# Designing a minibinder against a DUF5655 domain-containing protein

The target is a DUF5655 domain-containing protein, and the sequence shown may be just one of its domains.

Target sequence: MTSFGSAGYYRKIVEKEAENITSFESNDIEYEIFLRNIVSRAYYTCFLHCRDKMIQQDIIHPDHNLFFSDNSHSKVIKNLPAGLRMQLEQLKNFRQKADYNTTEKFSLPLQGKQGRHRLTFGSPEHILLFVKTILEYDCN

The starting binder is a helical miniprotein of 74 residues.

Starting sequence: NLYEKILEILSGKLFKKYKEKVKKAKDKGEFEKILDEFEKELEKTGIKNEEDKDFLYQIVQMRLYDYAEKKLKQ

Predicted complex (target, then binder):
Amino acid sequence: MTSFGSAGYYRKIVEKEAENITSFESNDIEYEIFLRNIVSRAYYTCFLHCRDKMIQQDIIHPDHNLFFSDNSHSKVIKNLPAGLRMQLEQLKNFRQKADYNTTEKFSLPLQGKQGRHRLTFGSPEHILLFVKTILEYDCN
Amino acid sequence: NLYEKILEILSGKLFKKYKEKVKKAKDKGEFEKILDEFEKELEKTGIKNEEDKDFLYQIVQMRLYDYAEKKLKQ
């Protein structure tokens, strides 16, 4: 079961934090911190899971650069099927805002690029469902 | 629940039908029309919450992209 590899620990953290979803008022700074954490960990959960599956399937080769290089994210994402690649690229962008952009408020809904490809999370539950779909359906 | 509906659609006959249609699409116009048709069929799911409905659509539609020719995925 791949859910308890490297991604399994991040998934448990995301699920544990999501249990506090009703503890916050939606315009609270603590809610914003909660959202940033959920999004960042959701991205890493999906990324690590897909990476580990690609290693298992001999799609990518495990070496030092794969585990410790900033370029490792693009290597994994480029090897995804088109639909997942487009969605993971957008989730990566959400994570970058969550981790590094302190000049803008971070709030729902999260919306990616315009058009049919747009990834939209209207609630924290959508983020959890996206992670669940990746781990249990797409990259299984 | 919403996850169970997503799985039901992805494993169901409607998704399989549209997967085959997408495989045969020859240009972006035909591909977009097939996706529009699929979206209309999904409206029959009866999901009342608009955000949940939109989320379900984005999840299942993007899985059809995997079956389209590479030139259509840009």

The site spans two target helices, around G83–Q90 and H126–E136, a strand region around H117–F121, and adjoining loops. The binder's fourth helix supplies most contacts, while its first lies against target L129 and Y137 and its third faces target R116.

All structures here are computed, and every effect on binding is a prediction rather than a measurement. Each trial makes replacements in the parent sequence, meaning the best binder up to that point.

## Trial 1

Should the M62F/R63Y variant be considered a predicted downgrade from the parent sequence?

Prediction: Yes, a downgrade. In the fourth helix, binder F62 keeps methionine's contacts with target G83, Q87 and H117. Binder R63 rests against target L84 and hydrogen-bonds to Q87, whereas tyrosine lies against T133, Y137 and C139. Losing that bond or adding aromatic bulk may be costly, but the two replacements cannot be separated.

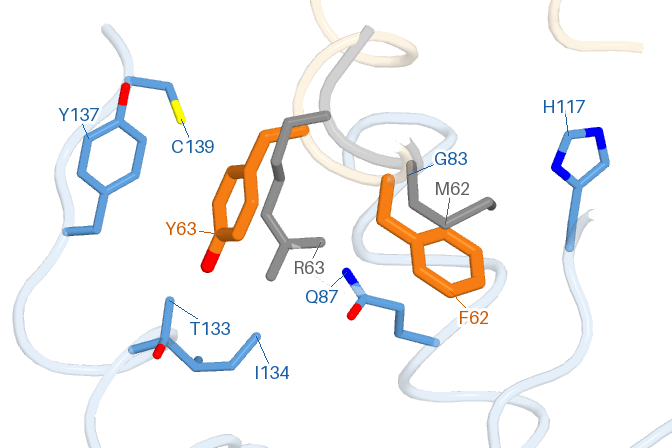
M62F/R63Y near target G83, Q87, H117, T133 and Y137, with old side chains gray, new ones orange and target residues blue. Dashes in these pictures mark polar contacts in a single prediction; only those that persist from model to model count as bonds in the text.

## Trial 2

Say we put E32M into the binder's third helix: is a gain, a loss or no real change expected?

Prediction: No real change. Binder E32 forms a salt bridge with target R116, which uncharged methionine only grazes. Binder D36 and E39 also pair with that arginine, probably making this bridge dispensable.

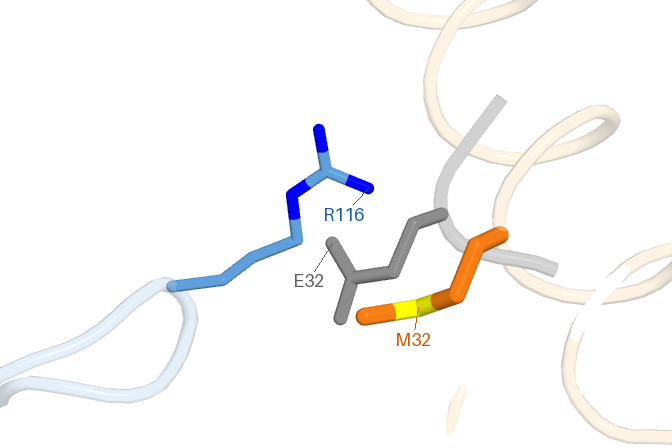
E32M beside target R116.

## Trial 3

Is the E39D variant predicted to bind the target worse?

Prediction: No, about equally. Aspartate is a carbon shorter than glutamate but retains the salt bridge to target R116. A long, flexible arginine can presumably accommodate either acid.

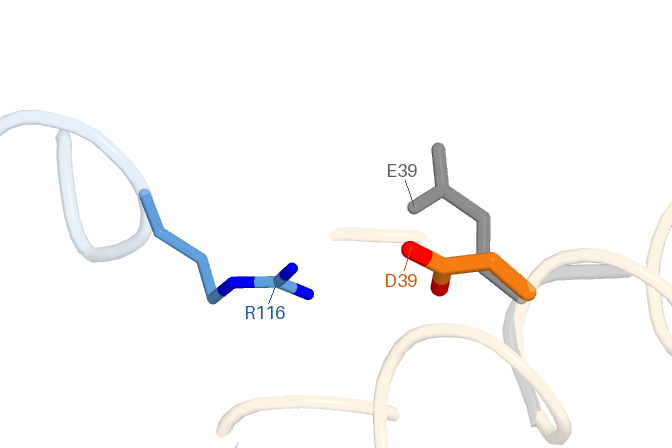
E39D beside target R116.

## Trial 4

How should L7P/I59V rank against the parent sequence in modeled binding?

Prediction: Below it. Binder P7 sits more closely against target Y137 than leucine does, and position 59 trades target F130 for T133. Binder Y3 loses target T133 and its hydrogen bond to E136. Proline lacks the backbone NH that a helix uses and could distort the first helix, though it is not tested alone.

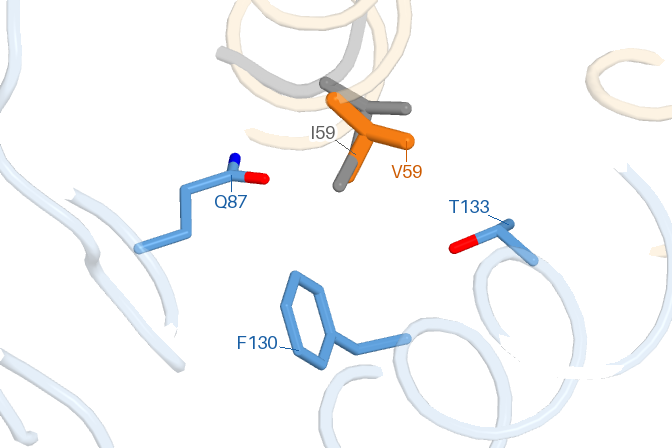
I59V among target Q87, F130 and T133.

## Trial 5

If R63D goes into the binder, is the modeled complex more or less stable?

Prediction: Much less stable. Binder R63's contacts with target L84 and Q87 give way to a glancing one with Y137. The binder repositions, gaining a salt bridge from its D54 to target R118 while its L10 leaves target Y137. A short acid probably lacks the necessary reach, and its charge may suit poorly a stretch containing target E136 and D138.

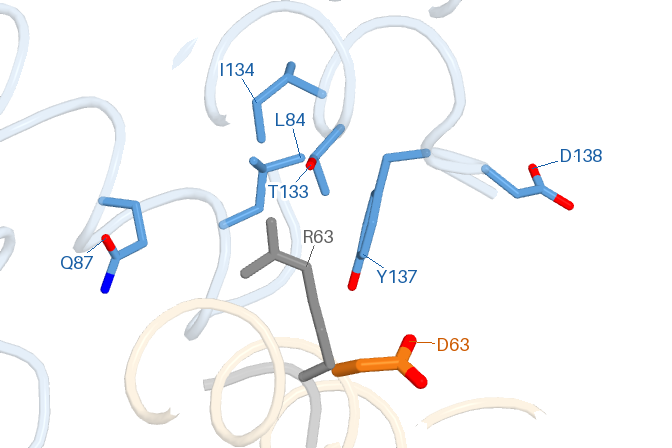
R63D with target L84, Q87, Y137 and D138.

## Trial 6

Is D52Y/D66I bad news for predicted binding?

Prediction: Yes, binding suffers greatly. Binder D52 hydrogen-bonds to target H126, which tyrosine merely brushes. Binder D66 touches target P81 and bonds to the G83 backbone, whereas isoleucine lies against L84 and Y137. The binder moves, and its L2 and Y3 leave target L129. Polar anchors near both ends of the fourth helix disappear together, so either could matter.

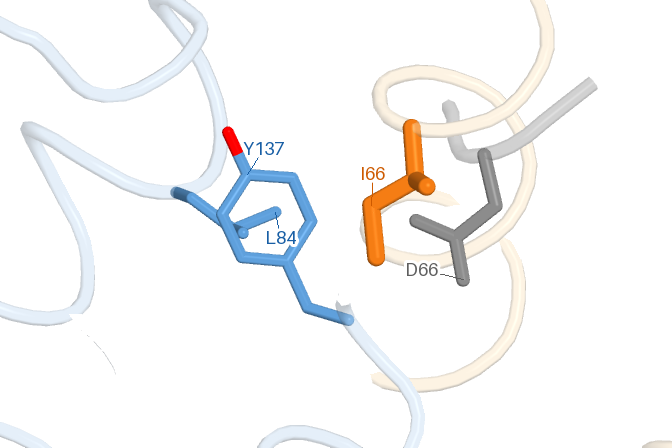
D66I near target L84 and Y137, with the old binder superimposed on the new pose.

## Trial 7

Does R63E count as a predicted downgrade from the parent sequence?

Prediction: Yes, a large one. Glutamate touches and hydrogen-bonds to target Y137, but arginine's contacts with target L84 and Q87 are gone. Binder M62 also loses target H117. Lengthening the acid is no remedy, which suggests that negative charge is part of the problem.

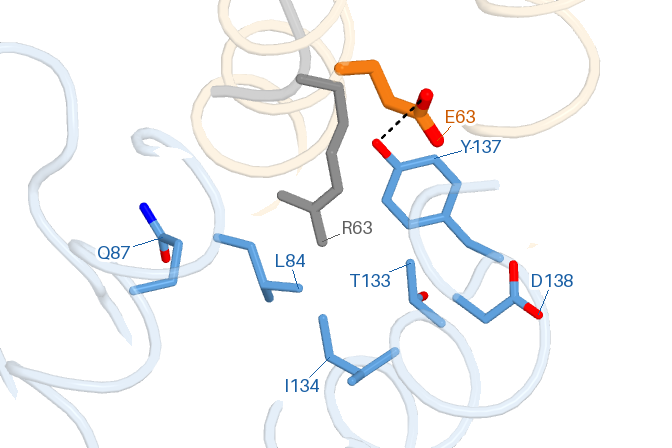
R63E with target L84, Q87, Y137 and D138.

## Trial 8

Suppose the binder carries L7E/R63D: do we expect a gain, a loss or no real change?

Prediction: A large loss. Binder L7's faint contact with target Y137 vanishes with glutamate. Binder D63 hydrogen-bonds to that tyrosine instead of target Q87, and the binder settles differently. R63D alone produces a large loss, so little can be inferred about L7E.

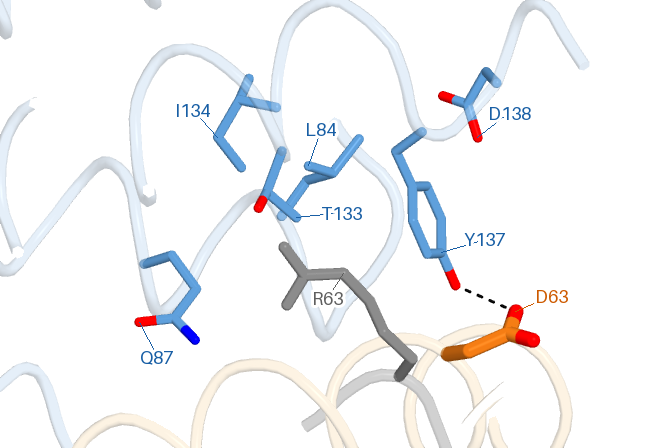
R63D near target Q87, T133, Y137 and D138.

## Trial 9

Is E51Y/R63D expected to bind worse?

Prediction: Yes, far worse. Binder E51 only skims target G122 and H126, while tyrosine spreads across P109, Q111, T120 and G122. Binder D63 again lies against target Y137 in an altered arrangement. The added aromatic surface does not offset R63D, and its own value remains unknown.

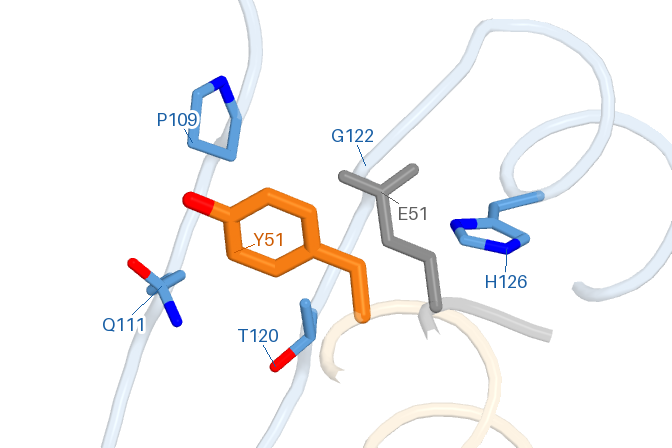
E51Y with target P109, Q111, T120, G122 and H126.

## Trial 10

Where does I59V/K73Q rank against the parent sequence in predicted binding?

Prediction: Level with it. The smaller binder V59 leaves target F130 and lightly touches Q87 and T133. In the binder's terminal loop, Q73 meets target A82 just as lysine does. Valine appears tolerable here, which raises suspicion of the proline in trial 4, although K73Q could mask a cost.

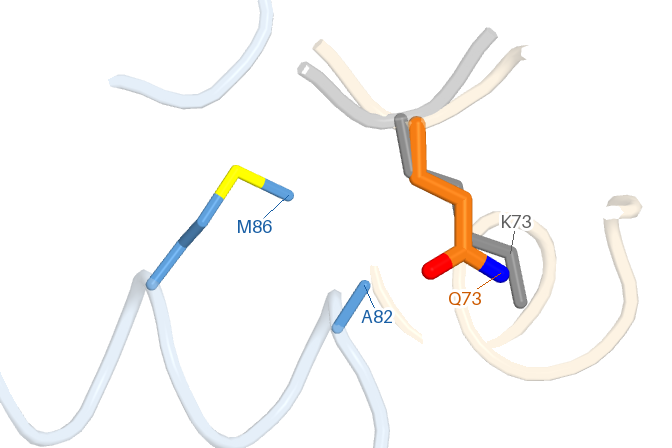
K73Q near target A82 and M86.

## Trial 11

With M62A/D66N in the binder, is the computed complex more or less stable?

Prediction: More stable, and this variant becomes the parent sequence. Binder A62 keeps target G83 and Q87 but gives up H117. Binder N66 preserves aspartate's contact with target P81 and hydrogen bond to the G83 backbone. Binder Y3 loses target T133 and E136, so the contacts do not explain the gain. Less bulk at 62 may ease the fit, or a neutral amide at 66 may be easier to bury than an acid; neither replacement is isolated.

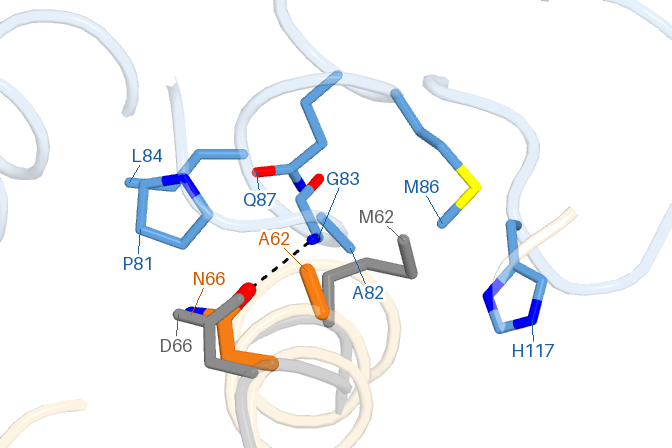
M62A/D66N with target P81, G83, Q87 and H117.

## Trial 12

Does D36E/F55H spell trouble for modeled binding?

Prediction: Yes, serious trouble. Binder E36 maintains aspartate's salt bridge to target R116. Binder F55 nestles among target F121, H126, L129 and F130, but histidine retains only H126 and L129, and the binder is displaced. A polar ring may suit this hydrophobic patch poorly, though the pair leaves the cause unsettled.

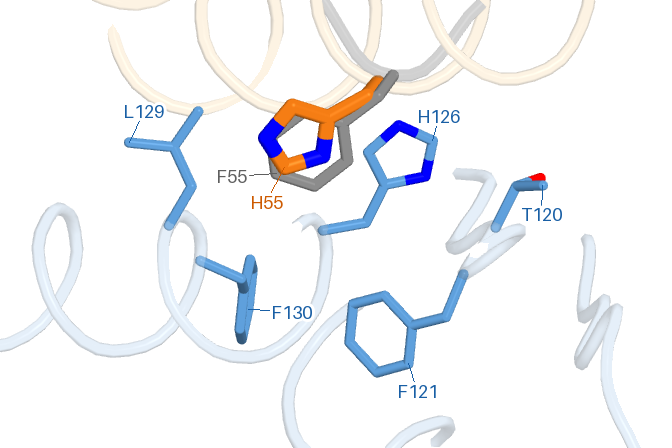
F55H among target F121, H126, L129 and F130.

## Trial 13

Should F55Q be regarded as a predicted downgrade?

Prediction: Yes, a severe one. Glutamine hydrogen-bonds to the target T120 backbone and touches H126, but abandons phenylalanine's contacts with F121, L129 and F130. Binder L2, Y3 and L7 also lose contacts. This single replacement suggests that a hydrogen bond cannot substitute for nonpolar packing at 55.

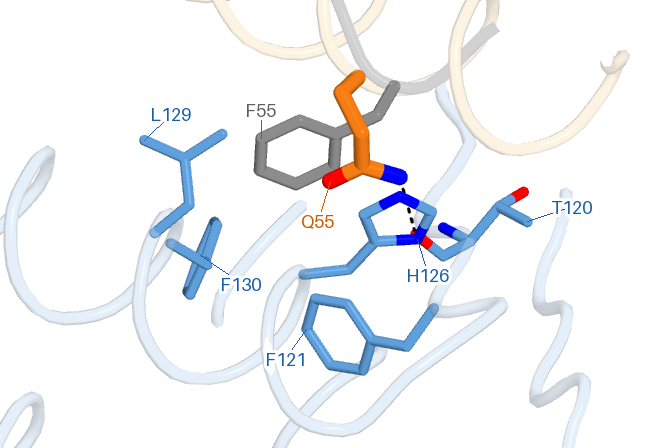
F55Q with target T120, F121, H126, L129 and F130.

## Trial 14

Say we introduce A62G: does predicted binding rise, fall or hold?

Prediction: It holds. Binder A62 rests against target G83 and Q87, while glycine only skims these and H117. Binder Y65 gains a hydrogen bond to the target H117 backbone. A side chain at 62 seems to contribute little, and the parent sequence keeps alanine.

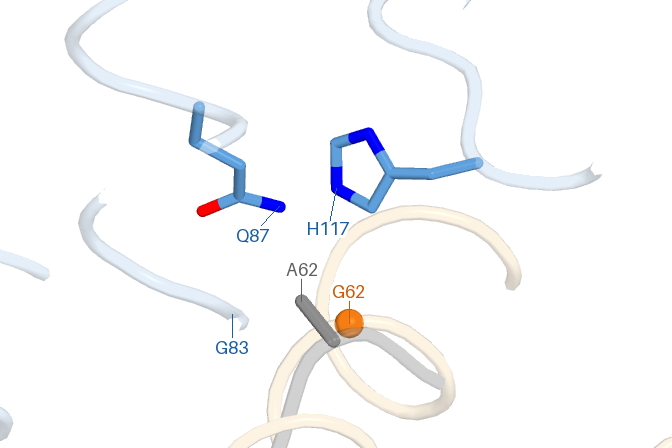
A62G near target G83, Q87 and H117.

## Trial 15

Is the Q61L variant expected to bind worse?

Prediction: No, about equally. Binder Q61, in the fourth helix, scarcely reaches target R116, whereas leucine lies against it. Arginine's hydrocarbon stem can accept a nonpolar neighbor, but this contact may be too exposed to add much.

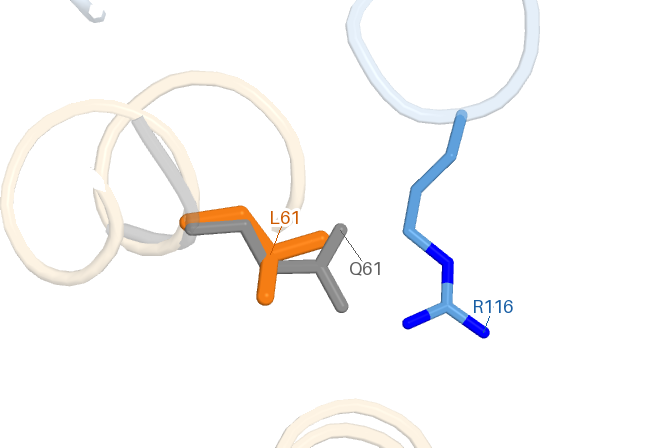
Q61L beside target R116.

## Trial 16

How does I59R rank against the parent sequence in computed binding?

Prediction: Far below it. Binder I59 contacts target F130, while arginine touches and hydrogen-bonds to T133. The binder changes position, and its first helix loses contacts. Valine also leaves F130 in trial 10 without evident cost, so the likelier problem is a long, charged side chain in a largely nonpolar space.

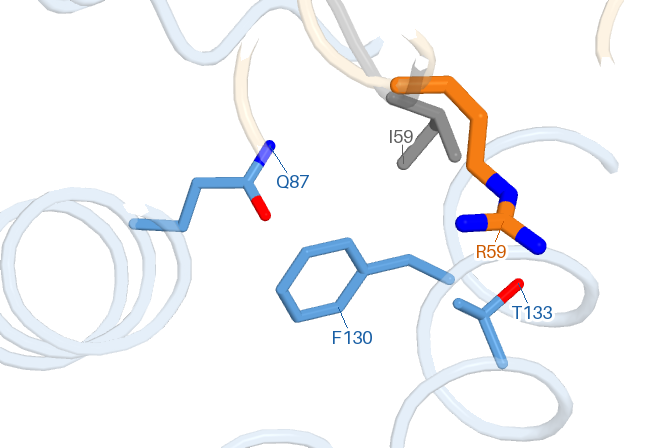
I59R among target Q87, F130 and T133.

## Trial 17

If E32D/K73S goes in, is the modeled complex more or less stable?

Prediction: About equally stable. Binder D32 keeps the salt bridge to target R116. Binder K73 has no persistent partner in this parent sequence, and serine only brushes target A82, R85 and M86. Both positions again appear permissive.

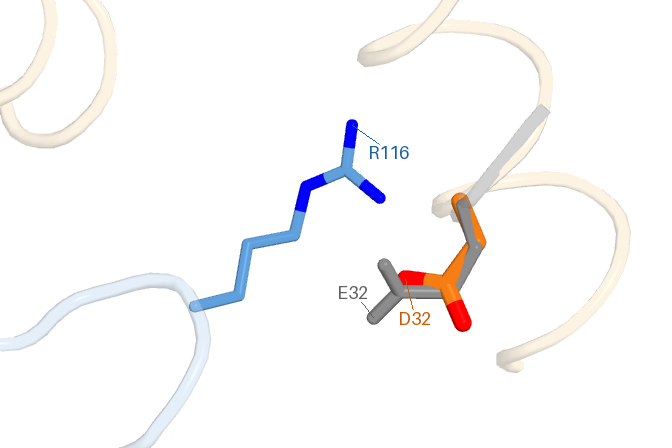
E32D beside target R116.

## Trial 18

Is Q58I bad news for predicted binding?

Prediction: Yes, binding drops sharply. Binder Q58 lies against target L119 and T120 and hydrogen-bonds to the T120 backbone, while its own backbone bonds to target Q87. Isoleucine touches target M86, Q90, H117 and L119 but keeps neither bond. Binder R63 also loses the salt bridge it makes with target D138 in this parent sequence. This spot probably needs a polar tip, which extra hydrophobic contact cannot replace.

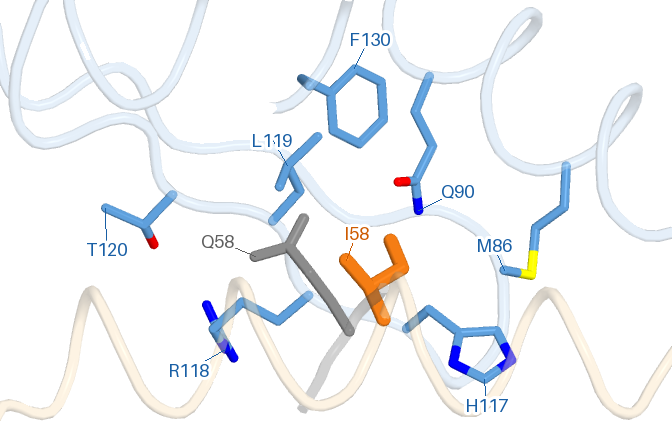
Q58I with target M86, Q90, H117, L119 and T120.

## Trial 19

Should F55L be considered a predicted downgrade?

Prediction: No, an upgrade, and it becomes the parent sequence. Leucine keeps phenylalanine's contacts with target F121, H126 and F130, giving up L129. Binder Y3 regains target T133 and E136, and binder E51 meets target T120, although binder L7 and L10 leave target Y137. Taken with the histidine and glutamine variants, this suggests that the patch needs hydrophobicity rather than a ring. The smaller leucine may also let the helix sit better.

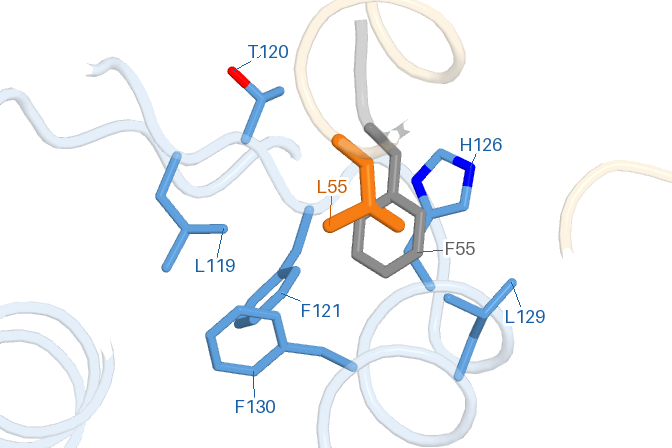
F55L among target F121, H126, L129 and F130.

## The resulting design

The best design carries F55L/M62A/D66N. It is predicted to bind better than the starting sequence, and its interface is modeled with confidence.

Final sequence: NLYEKILEILSGKLFKKYKEKVKKAKDKGEFEKILDEFEKELEKTGIKNEEDKDLLYQIVQARLYNYAEKKLKQ

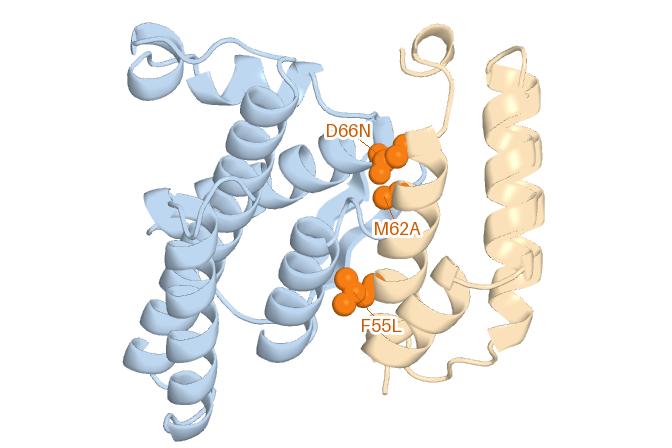
The whole final complex, with the target pale blue, the binder pale orange and side chains that differ from the start as orange spheres.

## What this target wants from a binder

The predictions favor a fourth helix that combines compact hydrophobic residues with well-placed polar ones. Binder 55 should be nonpolar against target F121, H126 and F130, with leucine preferred to phenylalanine. Binder 59 suits isoleucine, and perhaps valine, beside target F130 and T133. Binder 58 favors glutamine, which hydrogen-bonds to target Q87 and Q90 in the final model. Binder 63 favors arginine, which there bonds to the target T133 backbone and lies against Y137.

Near target G83, the models prefer alanine at binder 62 together with asparagine at 66, whose amide bonds to the target backbone. Binder D52 at target H126 is worth keeping, though it is never replaced alone.

The first helix supports this core through binder L2, Y3 and I6 against target L129, and the third offers acids to target R116. Binder 32, 39, 61 and 73 tolerate the replacements tried, without predicted benefit.

The predictions argue against acids at binder 63, polar residues at 55, arginine at 59 and isoleucine at 58, and less certainly against proline in the first helix. New contacts alone are a poor guide, since several variants gain them while losing predicted affinity.